Target, a DUF6894 domain-containing protein from Ancylobacter: MPLYRFRLTGQDQETPVDLPDDDAAWAQVRALCGEILTDVNANLPSGADWQITATDHRGQDVGSIRIVASRRQRPLS

Starting binder, a nanobody (VHH): QVQLVESGGGLVQPGGSLRLSCAASGSIFSDYFHGWYRQAPGKQRELVAHISRLGMTNYADSVKGRFTISRDNAKNTVYLQMNSLKPEDTAVYYCNENKRSFYGRDDPPDDEDSSWGQGTQVTVSS

The two are predicted to dock like this:
């Protein structure tokens, strides 16, 4: 099976995974984003701006999803 | 009741290798995030490596390129392959299991969703 690499921006690390094709790699990008988003209590900084990217064995981008989040902060009175 | 049992620690010379195992029971293994932490005498417990339910990995800077975390859902087991061991790797190594993700977290989890093993000693000495 071809090797794909998955990276979360802000981390200087990649996770290698053997997957059958680009469609599987793209499905994994979506799944990884869901994993992060479903844990709304994770210790991520306020105003999160992050991205999951998949690359193939030649280092070419298969695809990415970028998430930009903001939340209203209540003023101190 | 969740139980985590570490094994594979021991005494090894600098440059040597060890493989730690963490066998889990009493939980749906594939639903959990797993990590390895270590604690040297007189120090706080610190992150070594995390692995997500979907296999995304994260390592402490001090172990990148030398250590590899992996999981085997069929065996309910998490592994830590430790290569090129150094004296500063000497510590008790603890396995952790948590329903919440480790994304953006380096501190050891201390909430009720977390389970810890008893620890296994790794000693790297000439």
């Amino acid at each position: 099976m071809p090797l794909y690499r998955f990276r979360l921006t802000g981390q200087d690390q990649e996770t290698p995974v053997d997957l059958p094709d680009d469609d599987a790699a793209w499905a994994q990008v979506r799944a990884l984003c869901g994993e992060i988003l479903t844990d709304v209590n994770a210790n991520l900084p306020s105003g999160a701006d992050w991205q999951i990217t998949a690359t193939d064995h030649r280092g070419q981008d298969v695809g990415s999803i970028r998430i930009v989040a903001s939340r209203r902060q209540r003023p101190l009175s | 009741q969740v139980q985590l049992v570490e094994s594979g620690g021991g005494l090894v010379q600098p440059g040597g290798s060890l493989r730690l195992s963490c066998a889990a029971s009493g939980s749906i293994f594939s639903d959990y995030f797993h990590g390895w932490y270590r604690q040297a005498p007189g120090k706080q417990r610190e992150l070594v490596a995390h692995i997500s339910r979907l296999g995304m990995t994260n390592y402490a800077d001090s172990v990148k390129g030398r250590f590899t975390i992996s999981r085997d859902n069929a065996k309910n087991t998490v592994y830590l392959q430790m290569n090129s061991l150094k004296p500063e790797d000497t510590a008790v190594y603890y396995c952790n299991e948590n329903k919440r993700s480790f994304y953006g977290r380096d501190d050891p989890p201390d909430d009720e969703d977390s389970s810890w093993g008893q620890g296994t000693q790794v000693t790297v000495s000439s």

The starting site centred on a target helix bearing Q28, A31, L32, E35 and I36. It extended to strand residues F6, R7, L8 and T15 and loop residues Q13, D39 and N41, and the nanobody met it mainly through CDR2 and CDR3. Nanobody numbering is sequential, not an antibody scheme.

All structures and binding outcomes here were computed, not measured. Each mutant was built on and compared with the incumbent, the best design up to that point.

## S101Q/Y103F

Both mutations fell in CDR3. S101 lay against target D39 and hydrogen-bonded to it through backbone and side chain, while Y103 packed on target L8, E35 and I36 and hydrogen-bonded to E35. The modelled interface deteriorated. Q101 only grazed D39 and A42, and F103, lacking the hydroxyl, kept just I36. Binder F102 gained a backbone bond to D39, but M56 lost target F6. The missing polar contacts probably mattered, though the blame could not be divided.

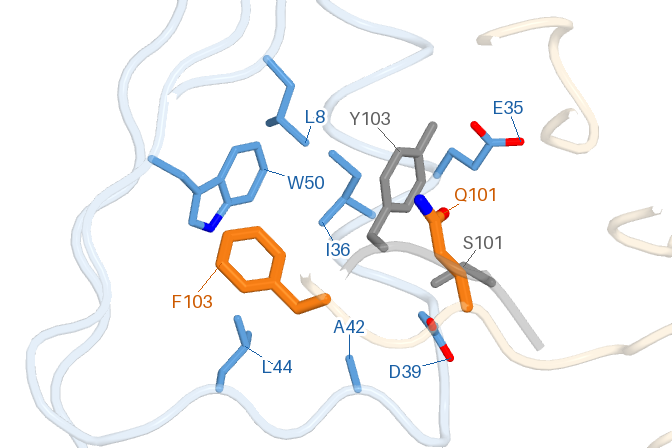
S101Q and Y103F near target L8, E35, I36 and D39, with old side chains in gray, new ones in orange and target residues in blue. Throughout, dashed lines are the polar contacts of just the one model drawn; the description keeps to bonds found in a majority of the models.

## M56F/Y103F

M56 in CDR2 lay across target F6, R7, L8 and L32, and Y103 again started from its contacts with L8, E35 and I36. The pair was predicted to be very harmful, leaving no reliable binding pose. Y103F had not abolished the pose in the previous mutant, which suggested that a rigid ring fitted poorly in place of the flexible methionine. M56F was not tested alone, however.

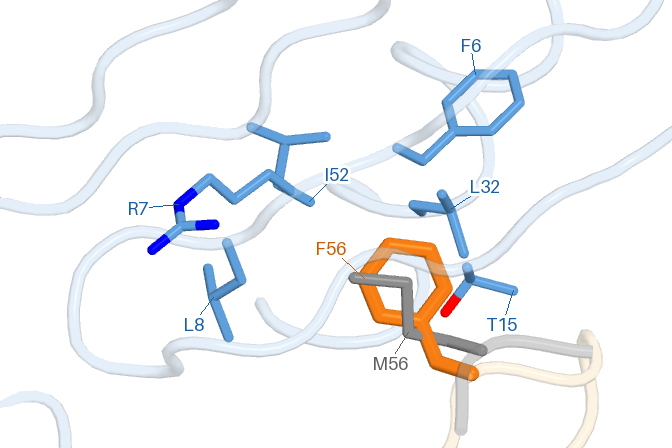
M56F beside target F6, R7, L8 and L32.

## R53K/N58F

In CDR2, R53 packed on target E35 and formed a salt bridge and a backbone hydrogen bond with it. N58 hydrogen-bonded to target Q13. The modelled interface improved, and this mutant became the incumbent. K53 kept the backbone bond and packing without the salt bridge, while F58 gave up Q13 and rested on Q11. Burying a ring against that loop may have outweighed the lost polar contacts, but either mutation could have supplied the gain.

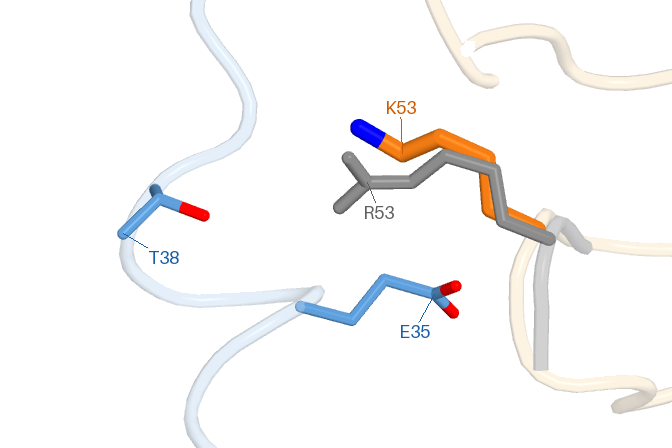
R53K beside target E35 and T38.

## D113Y

D113 in CDR3 had no stable contact with the target. Replacing it was predicted to be harmless, with no clear gain, and the incumbent stayed. Y113 did not engage the target either. Binder M56 lost its packing on F6 and Y103 its packing on E35, at no evident cost.

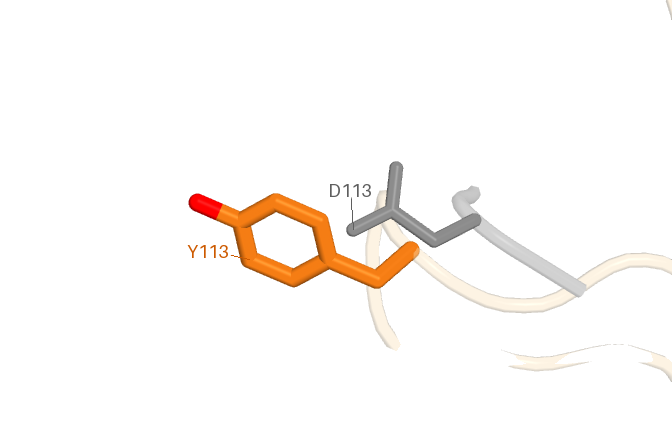
D113Y, with no target residue near enough to draw.

## F33N/R105S

F33 in CDR1 packed on target E35, whereas R105 in CDR3 made no lasting contact. The modelled interface deteriorated severely, and the nanobody could no longer be placed with confidence. Asparagine would cover less of E35 than the ring had, a plausible cause, although an indirect role for R105 could not be excluded.

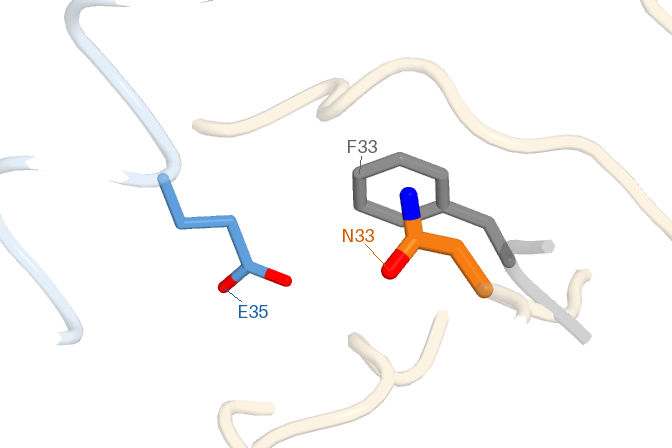
F33N beside target E35.

## S52Q

S52 in CDR2 hydrogen-bonded to target E35. On its own, this mutation was predicted to be very harmful, and no dependable pose emerged. Glutamine can also donate hydrogen bonds, so the likely problem was length: serine suited a close approach to E35 that a longer side chain would obstruct.

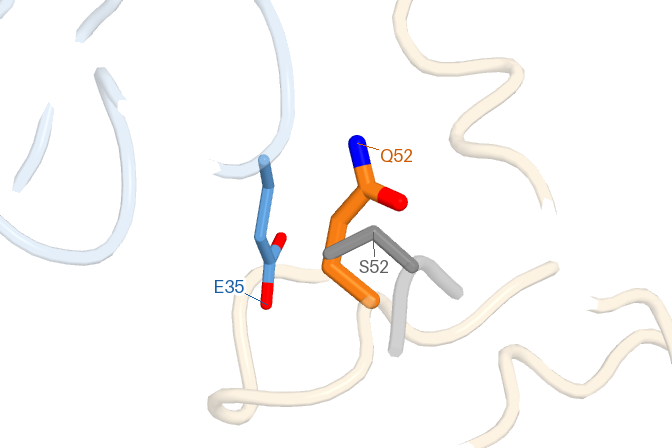
S52Q beside target E35.

## I28D/D113Y

Neither I28 in CDR1 nor D113 in CDR3 touched the target consistently. The modelled interface was essentially unchanged, so the pair was not kept. D28 and Y113 also stayed out of contact, which probably explained why such large changes in chemistry were tolerated.

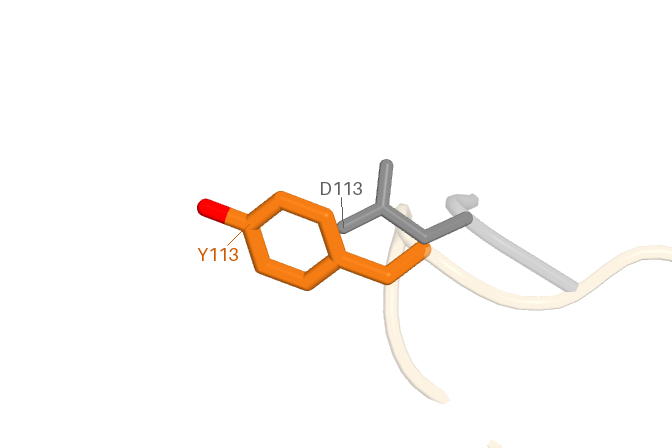
D113Y from the I28D/D113Y mutant, with no target residue in drawing range.

## Y32R/D113Y

Y32 in CDR1, like D113, had no persistent target contact. This combination was predicted to be helpful, and both mutations passed into the incumbent. Neither R32 nor Y113 formed a steady contact, so the contacts did not explain the gain. Since D113Y alone had been neutral, Y32R was the likely contributor, by itself or together with Y113.

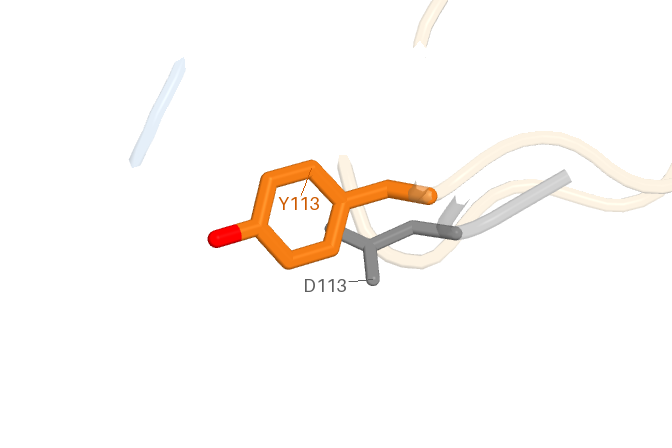
D113Y from the Y32R/D113Y mutant, with no target residue close enough to show.

## K53Y/T57Y

In CDR2, K53 packed on target E35 and bonded to it through the backbone. T57 made backbone and side-chain hydrogen bonds to target T15. The modelled interface deteriorated sharply, with no credible pose remaining. Tyrosine could have crowded the pairing with the T15 strand, and at position 53 it removed a positive charge next to E35. The two effects were not separated.

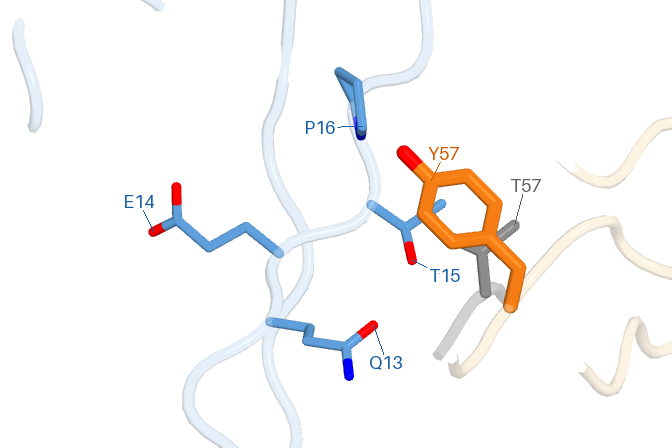
T57Y beside target Q13, E14, T15 and P16.

## S52R/M56A

S52 hydrogen-bonded to target E35, and M56 covered the largely hydrophobic patch around target F6 and L32. The prediction was strongly harmful, and no trustworthy pose was found. As with S52Q, a long side chain at position 52 probably did not fit, even with a charge complementary to E35. Alanine would also leave the patch exposed, but its share of the damage was unknown.

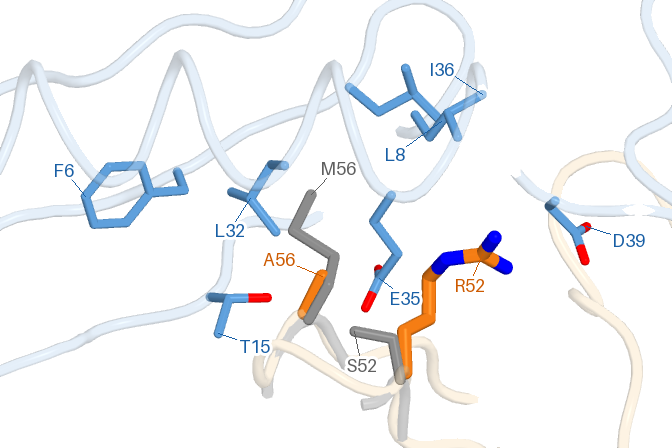
S52R and M56A, laid onto the incumbent's pose, near target F6, L8, L32 and E35.

## F58W/Y59K

At the end of CDR2, F58 rested on target Q11 and Y59 made a backbone hydrogen bond to target Q13. The modelled interface became much worse. Yet W58 still packed on Q11 and added a hydrogen bond to it, and K59 kept the backbone bond. The contacts offered no explanation, and the loss could not be assigned to either mutation.

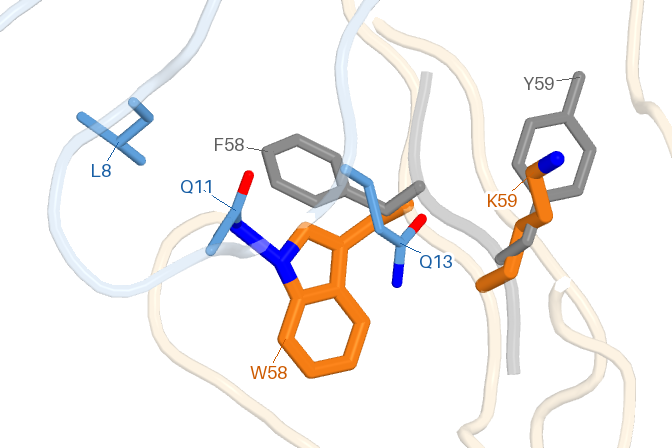
F58W and Y59K near target L8, Q11 and Q13.

## K99I

K99 in CDR3 only brushed target D39. The mutation was predicted to be harmless but brought no advantage, and it was not carried forward. I99 made no regular contact, suggesting that the lysine's charge had contributed little despite the nearby aspartate.

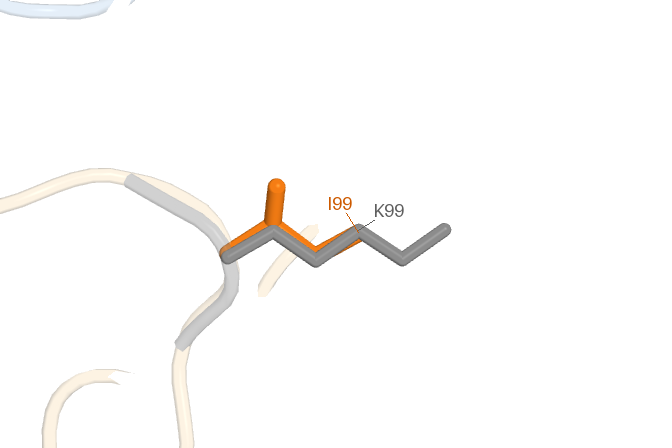
K99I, with no target residue near enough to appear.

## G104F

G104 in CDR3 had no side chain and no stable target contact. With phenylalanine there, the modelled interface improved, and the mutant replaced the incumbent. F104 packed on target I36, L44 and W50, extending the site to further hydrophobic residues. As the only mutation it could take the credit, most likely because it buried nonpolar surface without sacrificing an existing side chain.

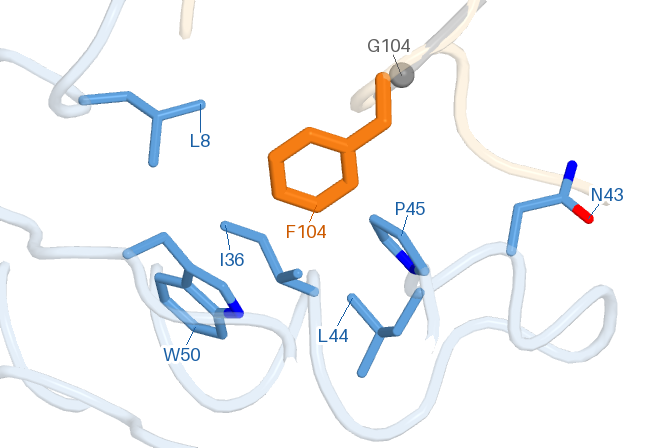
G104F among target L8, I36, L44 and W50.

## S101N/Y103K

S101 held target D39 through backbone and side-chain hydrogen bonds. Y103 packed on target L8, E35 and I36 and hydrogen-bonded to E35. Changing both was predicted to be very harmful. N101 kept only the backbone bond, and K103 made no steady contact, even with acidic E35. Elsewhere in CDR3, F102 picked up I36 and a backbone bond to D39, F104 reached L8, and R100 stopped packing on N41. As with S101Q/Y103F, these rearranged contacts apparently could not make up for those of the serine and tyrosine.

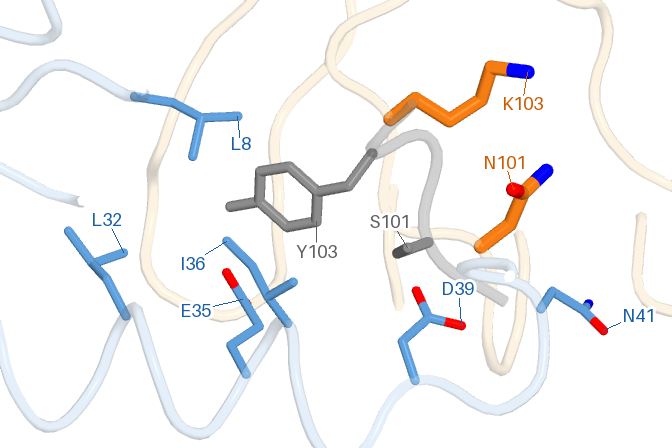
S101N and Y103K near target L8, E35, I36 and D39.

## L54F/F58Y

L54 in CDR2 packed on target A31, L32 and E35, with backbone hydrogen bonds to Q28 and E35. F58 lay on target Q11. The modelled interface deteriorated. F54 kept the backbone bonds but lost L32, and binder F104 lost L44. Y58 touched both Q11 and Q13, and framework K64 gained a hydrogen bond to the backbone of target D12. A flat ring may have fitted the helix less well than branched leucine, though F58Y could also have contributed.

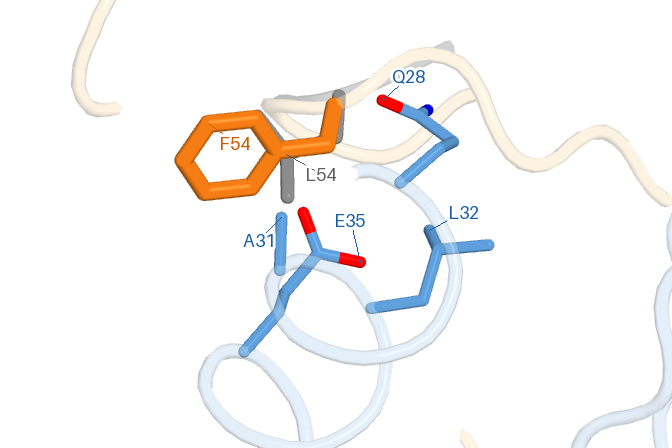
L54F against target Q28, A31, L32 and E35.

## L54Y/Y59F

L54 again started from its seat on target Q28, A31, L32 and E35, and Y59 from its backbone bond to target Q13. The predicted harm was large, and the incumbent stood. Y54 lost L32 just as F54 had, while its backbone bonds and that of F59 survived. Binder F104 gained packing on L8. The repeated loss of L32 pointed to a preference for leucine, but position 59 had also changed in the very harmful F58W/Y59K, so its tyrosine may have mattered too.

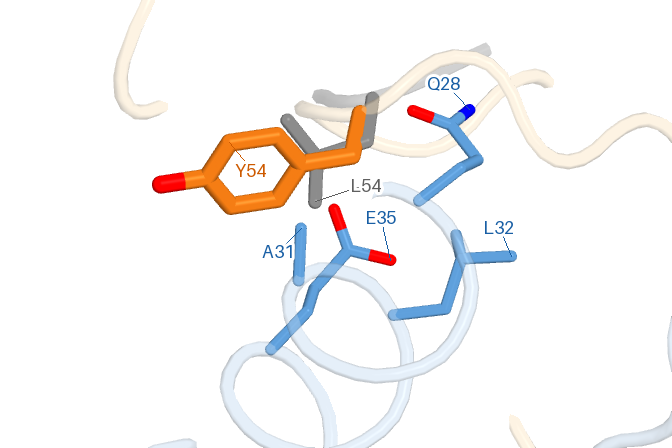
L54Y against target Q28, A31, L32 and E35.

## Final design and target preferences

The best design carried Y32R/R53K/N58F/G104F/D113Y. It was predicted to be far better than the start, with moderate confidence in its modelled interface.

Final sequence: QVQLVESGGGLVQPGGSLRLSCAASGSIFSDRFHGWYRQAPGKQRELVAHISKLGMTFYADSVKGRFTISRDNAKNTVYLQMNSLKPEDTAVYYCNENKRSFYFRDDPPDDEYSSWGQGTQVTVSS

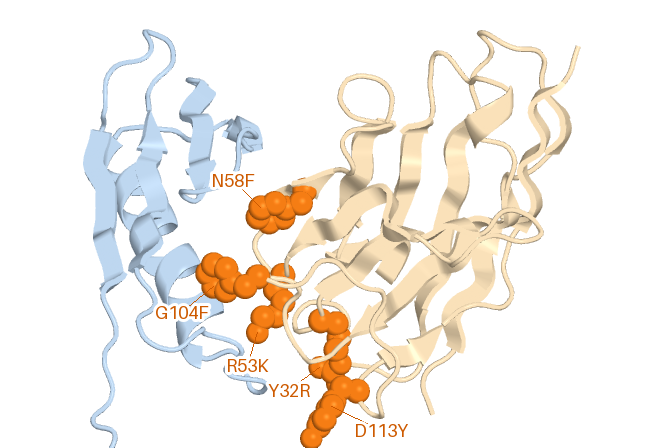
The final complex, with the target in pale blue, the binder in pale orange and side chains that differ from the start as orange spheres.

The predictions favored a binder that surrounded target E35, with a small hydrogen-bonding serine at 52, a ring at 33, backbone bonds from 53 and 54, and tyrosine at 103. A salt bridge from position 53 was dispensable. On the nonpolar surface they favored leucine at 54 against target A31 and L32, flexible methionine at 56 against F6 and L32, and phenylalanine at 104 against I36, L44 and W50.

Around the edge, the favored design kept the small hydroxyl side chains of T57 and S101 for target T15 and D39. Binder F58 rested on Q11, Y59 bonded to Q13, R100 packed on N41, and K64 formed a salt bridge with target D12, which also lay near the like-charged binder D61. R32 was favored for reasons the contacts did not reveal, while the changes tried at 28, 99 and 113 made little difference.

The predictions argued most directly against a longer side chain at 52. They also disfavored mutants with rings at 54, 56 or 57, tryptophan or tyrosine at 58, or replacements for F33, Y59, S101 or Y103, although all of that evidence came from paired mutations.